# Redesigning a minibinder against an IS3 family transposase

The target, from an IS3 family transposase of Eubacteriales: MILHSIKKETIYTAIDELNKEGYSILALCEFAGIARSSYYKWLNKDETVRDKENTAIKNEIIKVYNEVNGIYGYRRMTMNINRVLKKTYNYKRIYRLMNSLKLKSVIRT

The starting design, an 80-residue minibinder: SVEEIKKSAKFLITILSIAFKEGGSEDAIKYIKKVIKEIMKFALDLAASARKGKGGDKEKKKKLEAVRELKKAFRKALRD

Structure prediction before any mutation:
Amino acid sequence: MILHSIKKETIYTAIDELNKEGYSILALCEFAGIARSSYYKWLNKDETVRDKENTAIKNEIIKVYNEVNGIYGYRRMTMNINRVLKKTYNYKRIYRLMNSLKLKSVIRT
Amino acid sequence: SVEEIKKSAKFLITILSIAFKEGGSEDAIKYIKKVIKEIMKFALDLAASARKGKGGDKEKKKKLEAVRELKKAFRKALRD
Repeated sequence: MILHSIKKETIYTAIDELNKEGYSILALCEFAGIARSSYYKWLNKDETVRDKENTAIKNEIIKVYNEVNGIYGYRRMTMNINRVLKKTYNYKRIYRLMNSLKLKSVIRT
Repeated sequence: SVEEIKKSAKFLITILSIAFKEGGSEDAIKYIKKVIKEIMKFALDLAASARKGKGGDKEKKKKLEAVRELKKAFRKALRD
């Protein structure tokens, strides 16, 4: 699942870089056995405002988690994220994002 | 030679598989590009020879089989 997604990202990035070197997208996609439409969808992917925001929150969650050696649960994480980013994100949103990153507090009580 | 190109491409595909398992995405991208370049260069040389009508049928068939085999192995490495 995660490994499969990484492979797709790497093949698309490689095709993009080779296209910039002069290789045809048609030939590259045929070679890799992927549809041109899949490549162009990836290349022109527009993230919604919410998706971009979720990415920024995830990056900050990872940063804080590592700084405190994993001692924050989702409530304390939410307070910290809201303070740093100057936002008022809901606990449930932070909880969901922490779960998607598979991060758990090492201290629960 | 055909055998040298097959060896080189198969080696790169093996390294790519290792990079997917243990390396970061930057290594994987590098080896994907190398594999594609190696095999496509070989395929283009074959197309040029076929267009001129040069080379024996055995040699053309051998080269075609090599391209098909290598492309299949590359696609399998991408899926696995």

The site was mostly helical. The target's Ile11, Ala14, Leu18, Phe31 and Ala32 formed a nonpolar surface, accompanied by the charged Lys7, Glu17, Glu21 and Glu30. The binder met it chiefly with its second and third helices.

All structures and binding effects described here were predicted by computation, and none is an experimental finding. Each candidate carried mutations in the binder and was compared with its parent, the best design up to that point.

## 1. Phe74→Thr

With Phe74→Thr on the binder, predicted affinity fell far below the parent's. Phe74, in the third helix, had rested against the target's Phe31 and Ala32, and the candidate could not be placed reliably. Small, polar threonine probably could not replace the broad face of an aromatic ring.

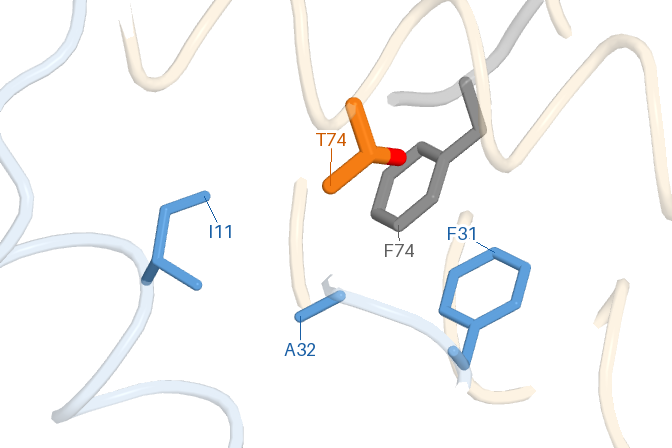
Phe74→Thr, with the old side chain in gray, the new one in orange, and target residues Ile11, Phe31 and Ala32 in blue. Only one of the repeated predictions is pictured each time, with dashes for its possible hydrogen bonds; the text follows the consensus of the predictions, so the two can differ.

## 2. Phe74→Thr + Arg75→Glu

For the binder carrying Phe74→Thr + Arg75→Glu, modelled association was strongly disfavored, with no dependable pose. Arg75 had formed a salt bridge with the target's Glu30, which glutamate might repel. However, Phe74→Thr was already very damaging alone, so the cost of reversing the charge remained unknown.

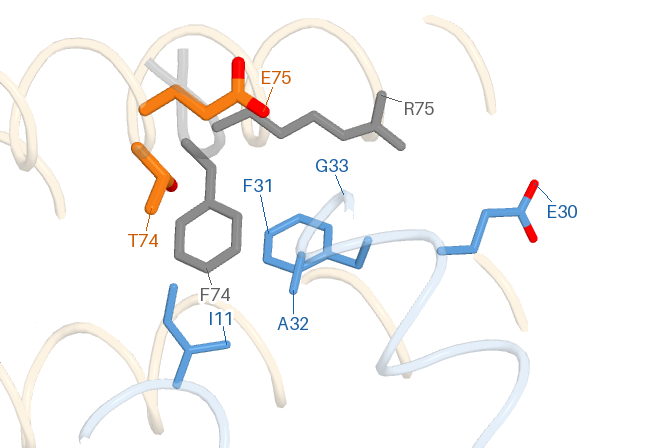
Phe74→Thr + Arg75→Glu beside target residues Ile11 and Glu30 to Gly33.

## 3. Arg75→Ile

As for Arg75→Ile, the binder was predicted to bind far worse, and its placement became uncertain. Besides its salt bridge, Arg75 had hydrogen-bonded to the backbone of the target's Glu30 and Phe31 and lain against Ala32 and Gly33. Isoleucine's side chain cannot supply those polar links, which probably helped anchor the starting pose.

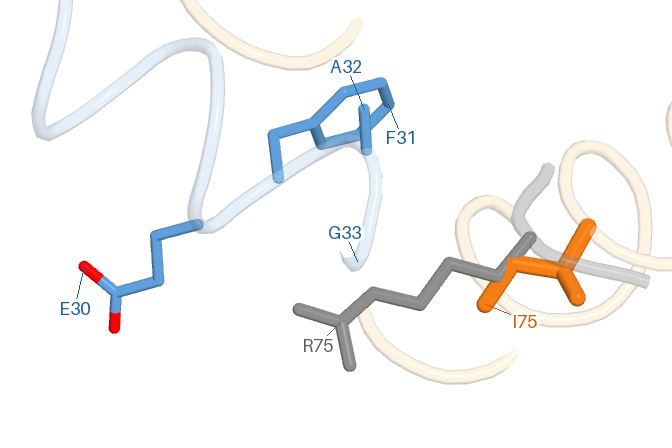
Arg75→Ile with target residues Glu30, Phe31, Ala32 and Gly33.

## 4. Lys37→His

Lys37→His, in the second helix, decreased computed affinity. Lysine had touched the target's Leu18 and Tyr23 and paired with Glu21, whereas histidine made only a hydrogen bond to Tyr23. The binder's Ala77 also lost its backbone hydrogen bond to target Lys7. Shorter and mostly uncharged, histidine seemed a poor partner for the acidic part of the site.

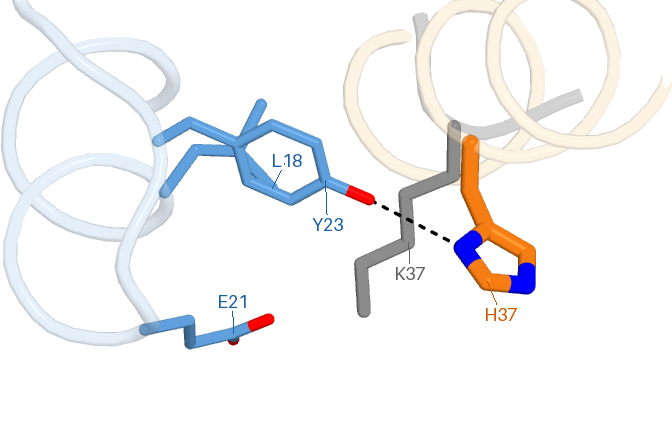
Lys37→His near target residues Leu18, Glu21 and Tyr23.

## 5. Lys37→Arg + Arg75→Phe

For the binder carrying Lys37→Arg + Arg75→Phe, predicted association was on par with the parent, which was kept. Arg37 formed salt bridges with the target's Glu17 and Glu21, while Phe75 retained contact with Ala32 and Gly33 but none of arginine's polar bonds. The binder also shifted, its Ile29 leaving the target's Thr10, Thr13 and Ala14 for Ile6. The new arrangement may have offset the losses at position 75.

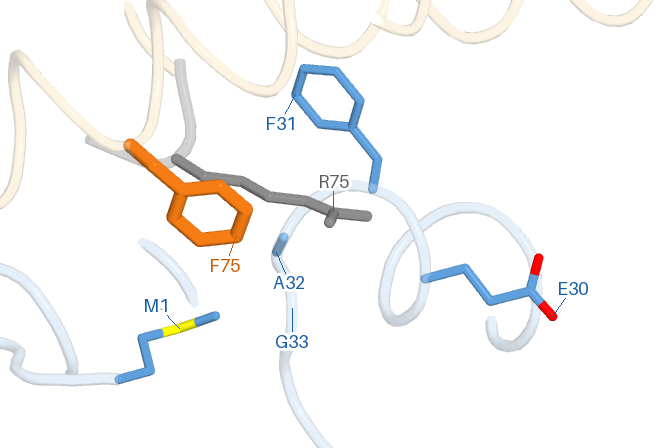
Arg75→Phe alongside target residues Met1 and Glu30 to Gly33.

## 6. Ile36→Lys + Ala77→Leu

With Ile36→Lys + Ala77→Leu, the binder ended up with far worse predicted binding and no trustworthy pose. Ile36 had sat against the target's Leu18 and Phe31, and Ala77 had bonded to target Lys7 through its backbone. Burying a lysine's charge against nonpolar residues was a plausible cause, although neither mutation was tested alone.

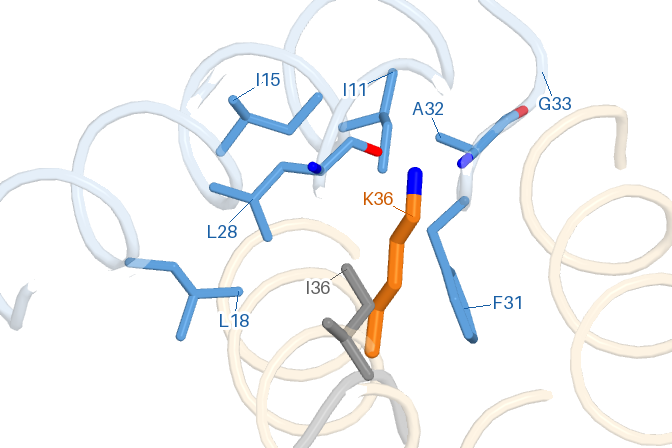
Ile36→Lys laid onto the parent's pose, among target residues including Ile11, Leu18, Leu28 and Phe31.

## 7. Arg75→Leu

Arg75→Leu sharply decreased predicted affinity and left the complex poorly defined. Like isoleucine, leucine offered no substitute for arginine's bonds to the target's Glu30 and Phe31. Moving the side chain's branch point did not help, suggesting that the missing polar contacts mattered in this parent.

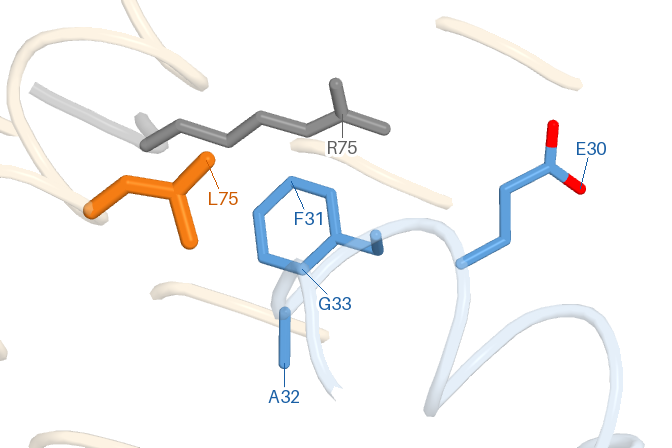
Arg75→Leu next to target residues Glu30 to Gly33.

## 8. Phe20→Tyr + Arg75→Ser

For the binder carrying Phe20→Tyr + Arg75→Ser, computed association was heavily disfavored, and no clear pose emerged. Phe20, in the first helix, had leaned on the target's Lys7, and tyrosine added a hydroxyl to that ring. Serine was probably too short to reproduce Arg75's contacts, but the two effects could not be separated.

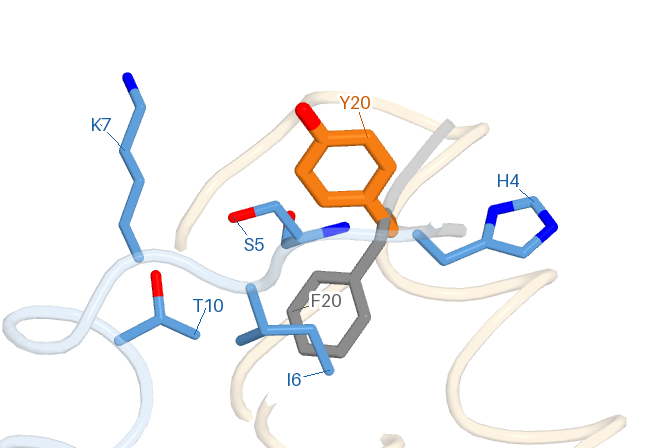
Phe20→Tyr with target residues His4 to Lys7 and Thr10.

## 9. Lys37→Arg

As for Lys37→Arg alone, the binder was expected to bind about as well as before, and the parent stayed. Arginine preserved the contact with target Leu18 and the salt bridge to Glu21, though it no longer met Tyr23. The binder's Lys33 lost its packing against target Glu17 and its own bridge to Glu21. Set beside histidine, this suggested that position 37 suited a long, positive side chain.

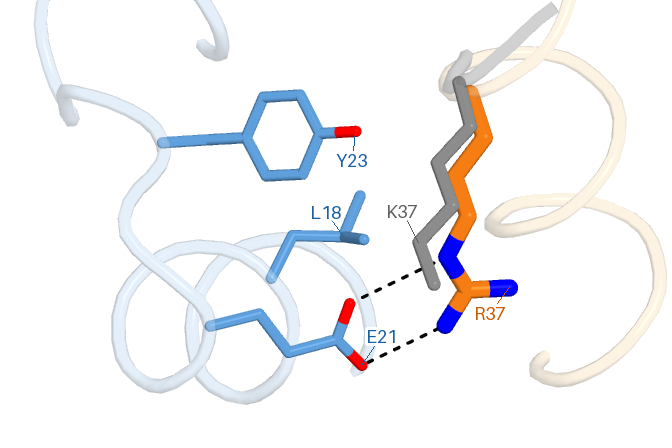
Lys37→Arg beside target residues Leu18, Glu21 and Tyr23.

## 10. Phe74→Pro

With Phe74→Pro on the binder, modelled affinity dropped steeply, and no reliable placement was found. Proline removed the ring that had met the target's Phe31 and Ala32, and it may also have distorted the third helix. As with threonine, the result pointed to a need for nonpolar bulk here.

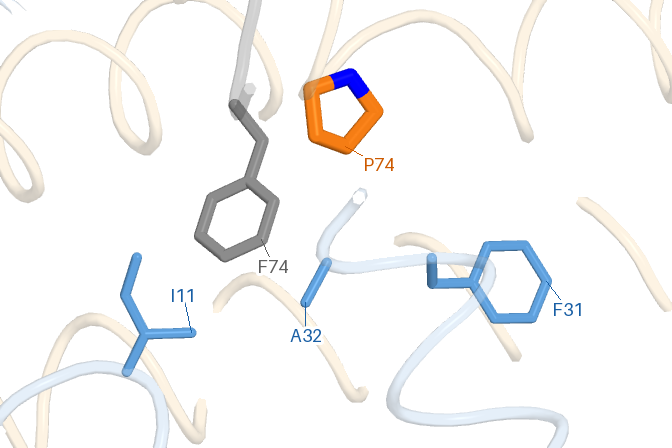
Phe74→Pro near target residues Ile11, Phe31 and Ala32.

## 11. Met40→Asp

For the binder carrying Met40→Asp, predicted association was far less favorable, with the pose unresolved. Met40, in the second helix, had nestled against the target's Tyr23, Ala27 and Phe31. Short, charged aspartate would probably cover less of that patch and pay heavily for shedding its water.

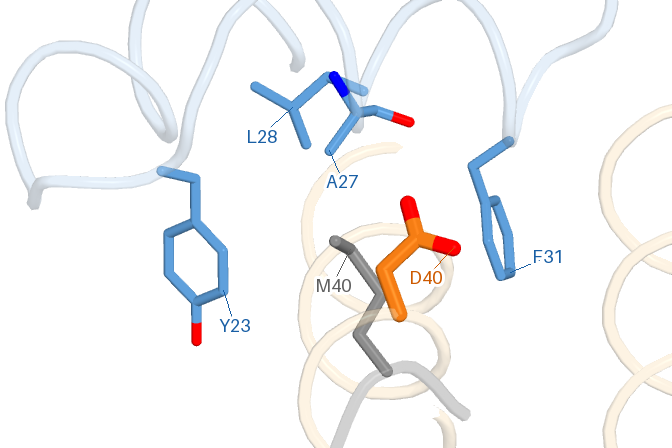
Met40→Asp laid onto the parent's pose, with target residues Tyr23, Ala27, Leu28 and Phe31.

## 12. Ile32→Leu

As for Ile32→Leu, the binder ended up binding worse in the prediction. Either side chain at this second-helix position touched the target's Thr10, Ile11 and Ala14, so the contacts did not explain the decline.

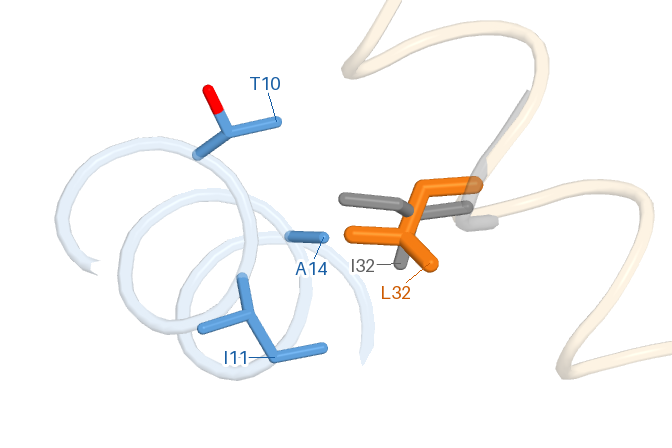
Ile32→Leu alongside target residues Thr10, Ile11 and Ala14.

## 13. Ile36→Leu

With Ile36→Leu, computed affinity roughly matched the parent's, and the mutation was not kept. Leucine stayed on the target's Leu18 and traded Phe31 for Leu28, while the binder's Leu78 gained contact with target Ala32. One nonpolar contact apparently replaced another, so the swap that had hurt at position 32 was tolerated a helical turn away.

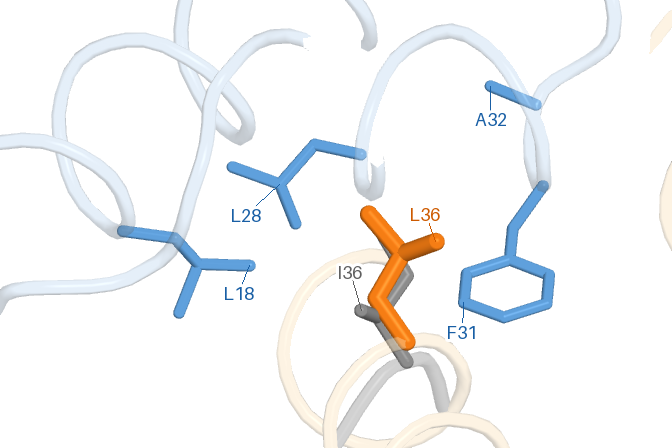
Ile36→Leu among target residues Leu18, Leu28, Phe31 and Ala32.

## 14. Lys33→Leu

For the binder carrying Lys33→Leu, predicted association was strongly favored, and this candidate became the parent. Lys33, in the second helix, had lain along the target's Ala14, Glu17 and Leu18, with salt bridges to Glu17 and Glu21. Leucine instead settled against Thr10, Thr13 and Ala14 as the binder shifted, and the binder's Ile29 gave up those same residues.

In the new pose, the binder's Ile36 reached target Thr10, and its Lys37 gained contact with target Ala14 and a salt bridge to Glu17. Leucine probably suited the methyl groups of the threonines and alanine, while Lys37 took over some of the charge pairing.

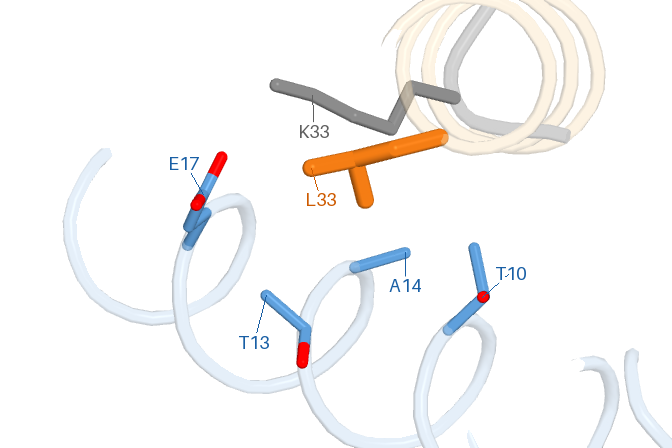
Lys33→Leu, with the old binder laid onto the new pose, beside target residues Thr10, Thr13, Ala14 and Glu17.

## 15. Phe20→Val + Arg75→Leu

As for Phe20→Val + Arg75→Leu, the binder was predicted to bind about as well as its Leu33 parent, which was retained. Val20 only grazed the target's Lys7, and Leu75 scarcely reached Ala32. The binder's Met40 gained target Ile15, and its Lys71 exchanged a salt bridge with target Glu30 for a hydrogen bond to that residue's backbone. Binder Phe74 lost contact with target Ala32, and Ala77 lost its bond to Lys7.

Arg75→Leu had been very costly in the starting design. Its tolerance here suggested that the Leu33 interface depended less on arginine, although a contribution from Val20 could not be excluded.

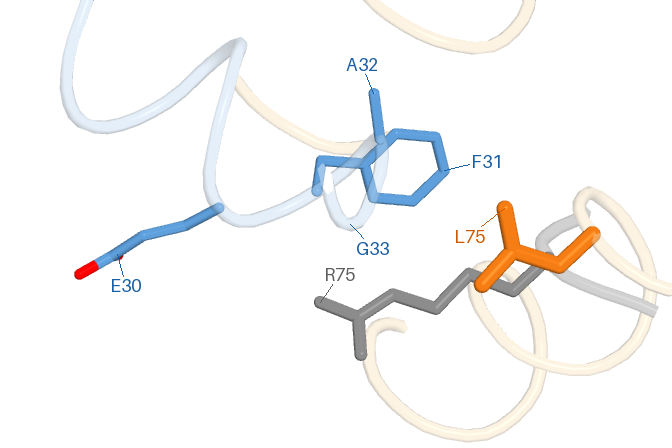
Arg75→Leu with target residues Glu30, Phe31, Ala32 and Gly33.

## 16. Asp80→Lys

With Asp80→Lys at the binder's C-terminus, modelled affinity was about level with the parent's, so aspartate stayed. Asp80 had only brushed the target's Lys7 in this parent, whereas Lys80 made a backbone hydrogen bond to it. Binder Met40 also gained target Ile15. A backbone bond requires no particular side chain, which may explain why charge mattered little.

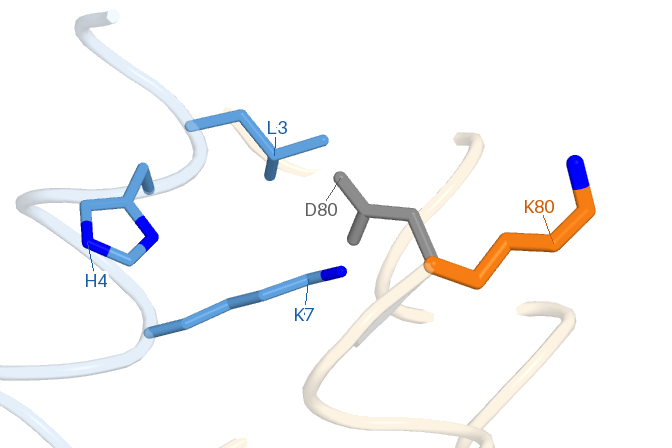
Asp80→Lys near target residues Leu3, His4 and Lys7.

## 17. Ala77→Val + Leu78→Met

For the binder carrying Ala77→Val + Leu78→Met, computed association was favored over the parent, and both third-helix mutations were kept. Val77 preserved the backbone hydrogen bond to the target's Lys7. Leu78 had made its own backbone bond to Lys7 and touched target Ile11, whereas Met78 simply lay against Lys7. Binder Leu33 lost contact with target Thr10. Flexible methionine may have fitted the hydrocarbon stem of Lys7, but the contacts did not clearly explain the gain, and neither mutation could be credited alone.

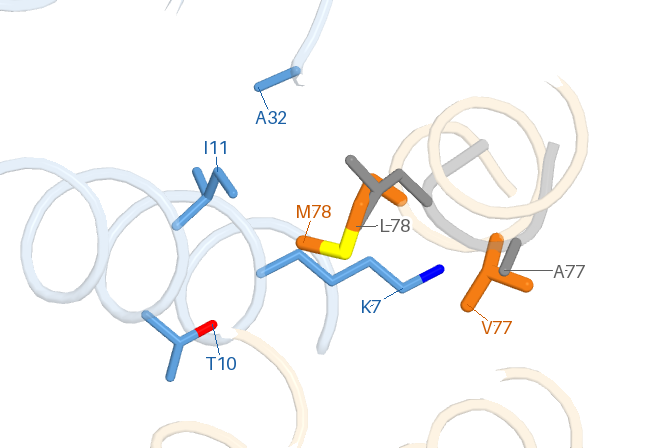
Ala77→Val + Leu78→Met beside target residues Lys7, Thr10, Ile11 and Ala32.

## What this target wants from a binder

The best design carried Lys33→Leu + Ala77→Val + Leu78→Met. It was predicted to bind far better than the starting design, with a confidently modelled interface.

Its sequence: SVEEIKKSAKFLITILSIAFKEGGSEDAIKYILKVIKEIMKFALDLAASARKGKGGDKEKKKKLEAVRELKKAFRKVMRD

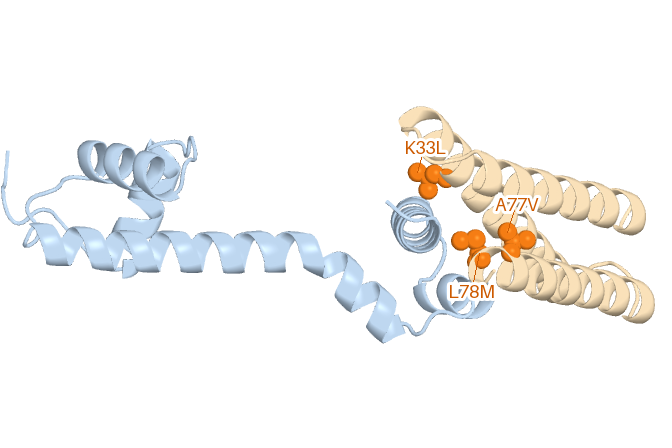
The whole final complex, with the target in pale blue, the binder in pale orange, and the side chains changed by Lys33→Leu + Ala77→Val + Leu78→Met as orange spheres.

The predictions favored a nonpolar face on the binder's second helix: isoleucine at 32, leucine at 33, isoleucine or leucine at 36, and methionine at 40. Leu33, finally resting on the target's Thr13 and Ala14, brought the largest gain. In the final model, the target's Phe31 was surrounded by the binder's Met40 and Phe74, along with the untested Ile39, Ala43, Leu44, Leu70 and Lys71.

Around this core, the predictions favored lysine or arginine at 37, facing the target's Glu17 and Glu21, and the Val77 and Met78 pair beside target Lys7. Arginine at 75, facing target Glu30, was the safest choice, although it proved replaceable in some combinations. Position 80 accepted either charge.

The changes to avoid, by these predictions, were threonine or proline at 74, leucine at 32, histidine at 37, and charge within the nonpolar core, as seen with aspartate at 40 and probably with lysine at 36.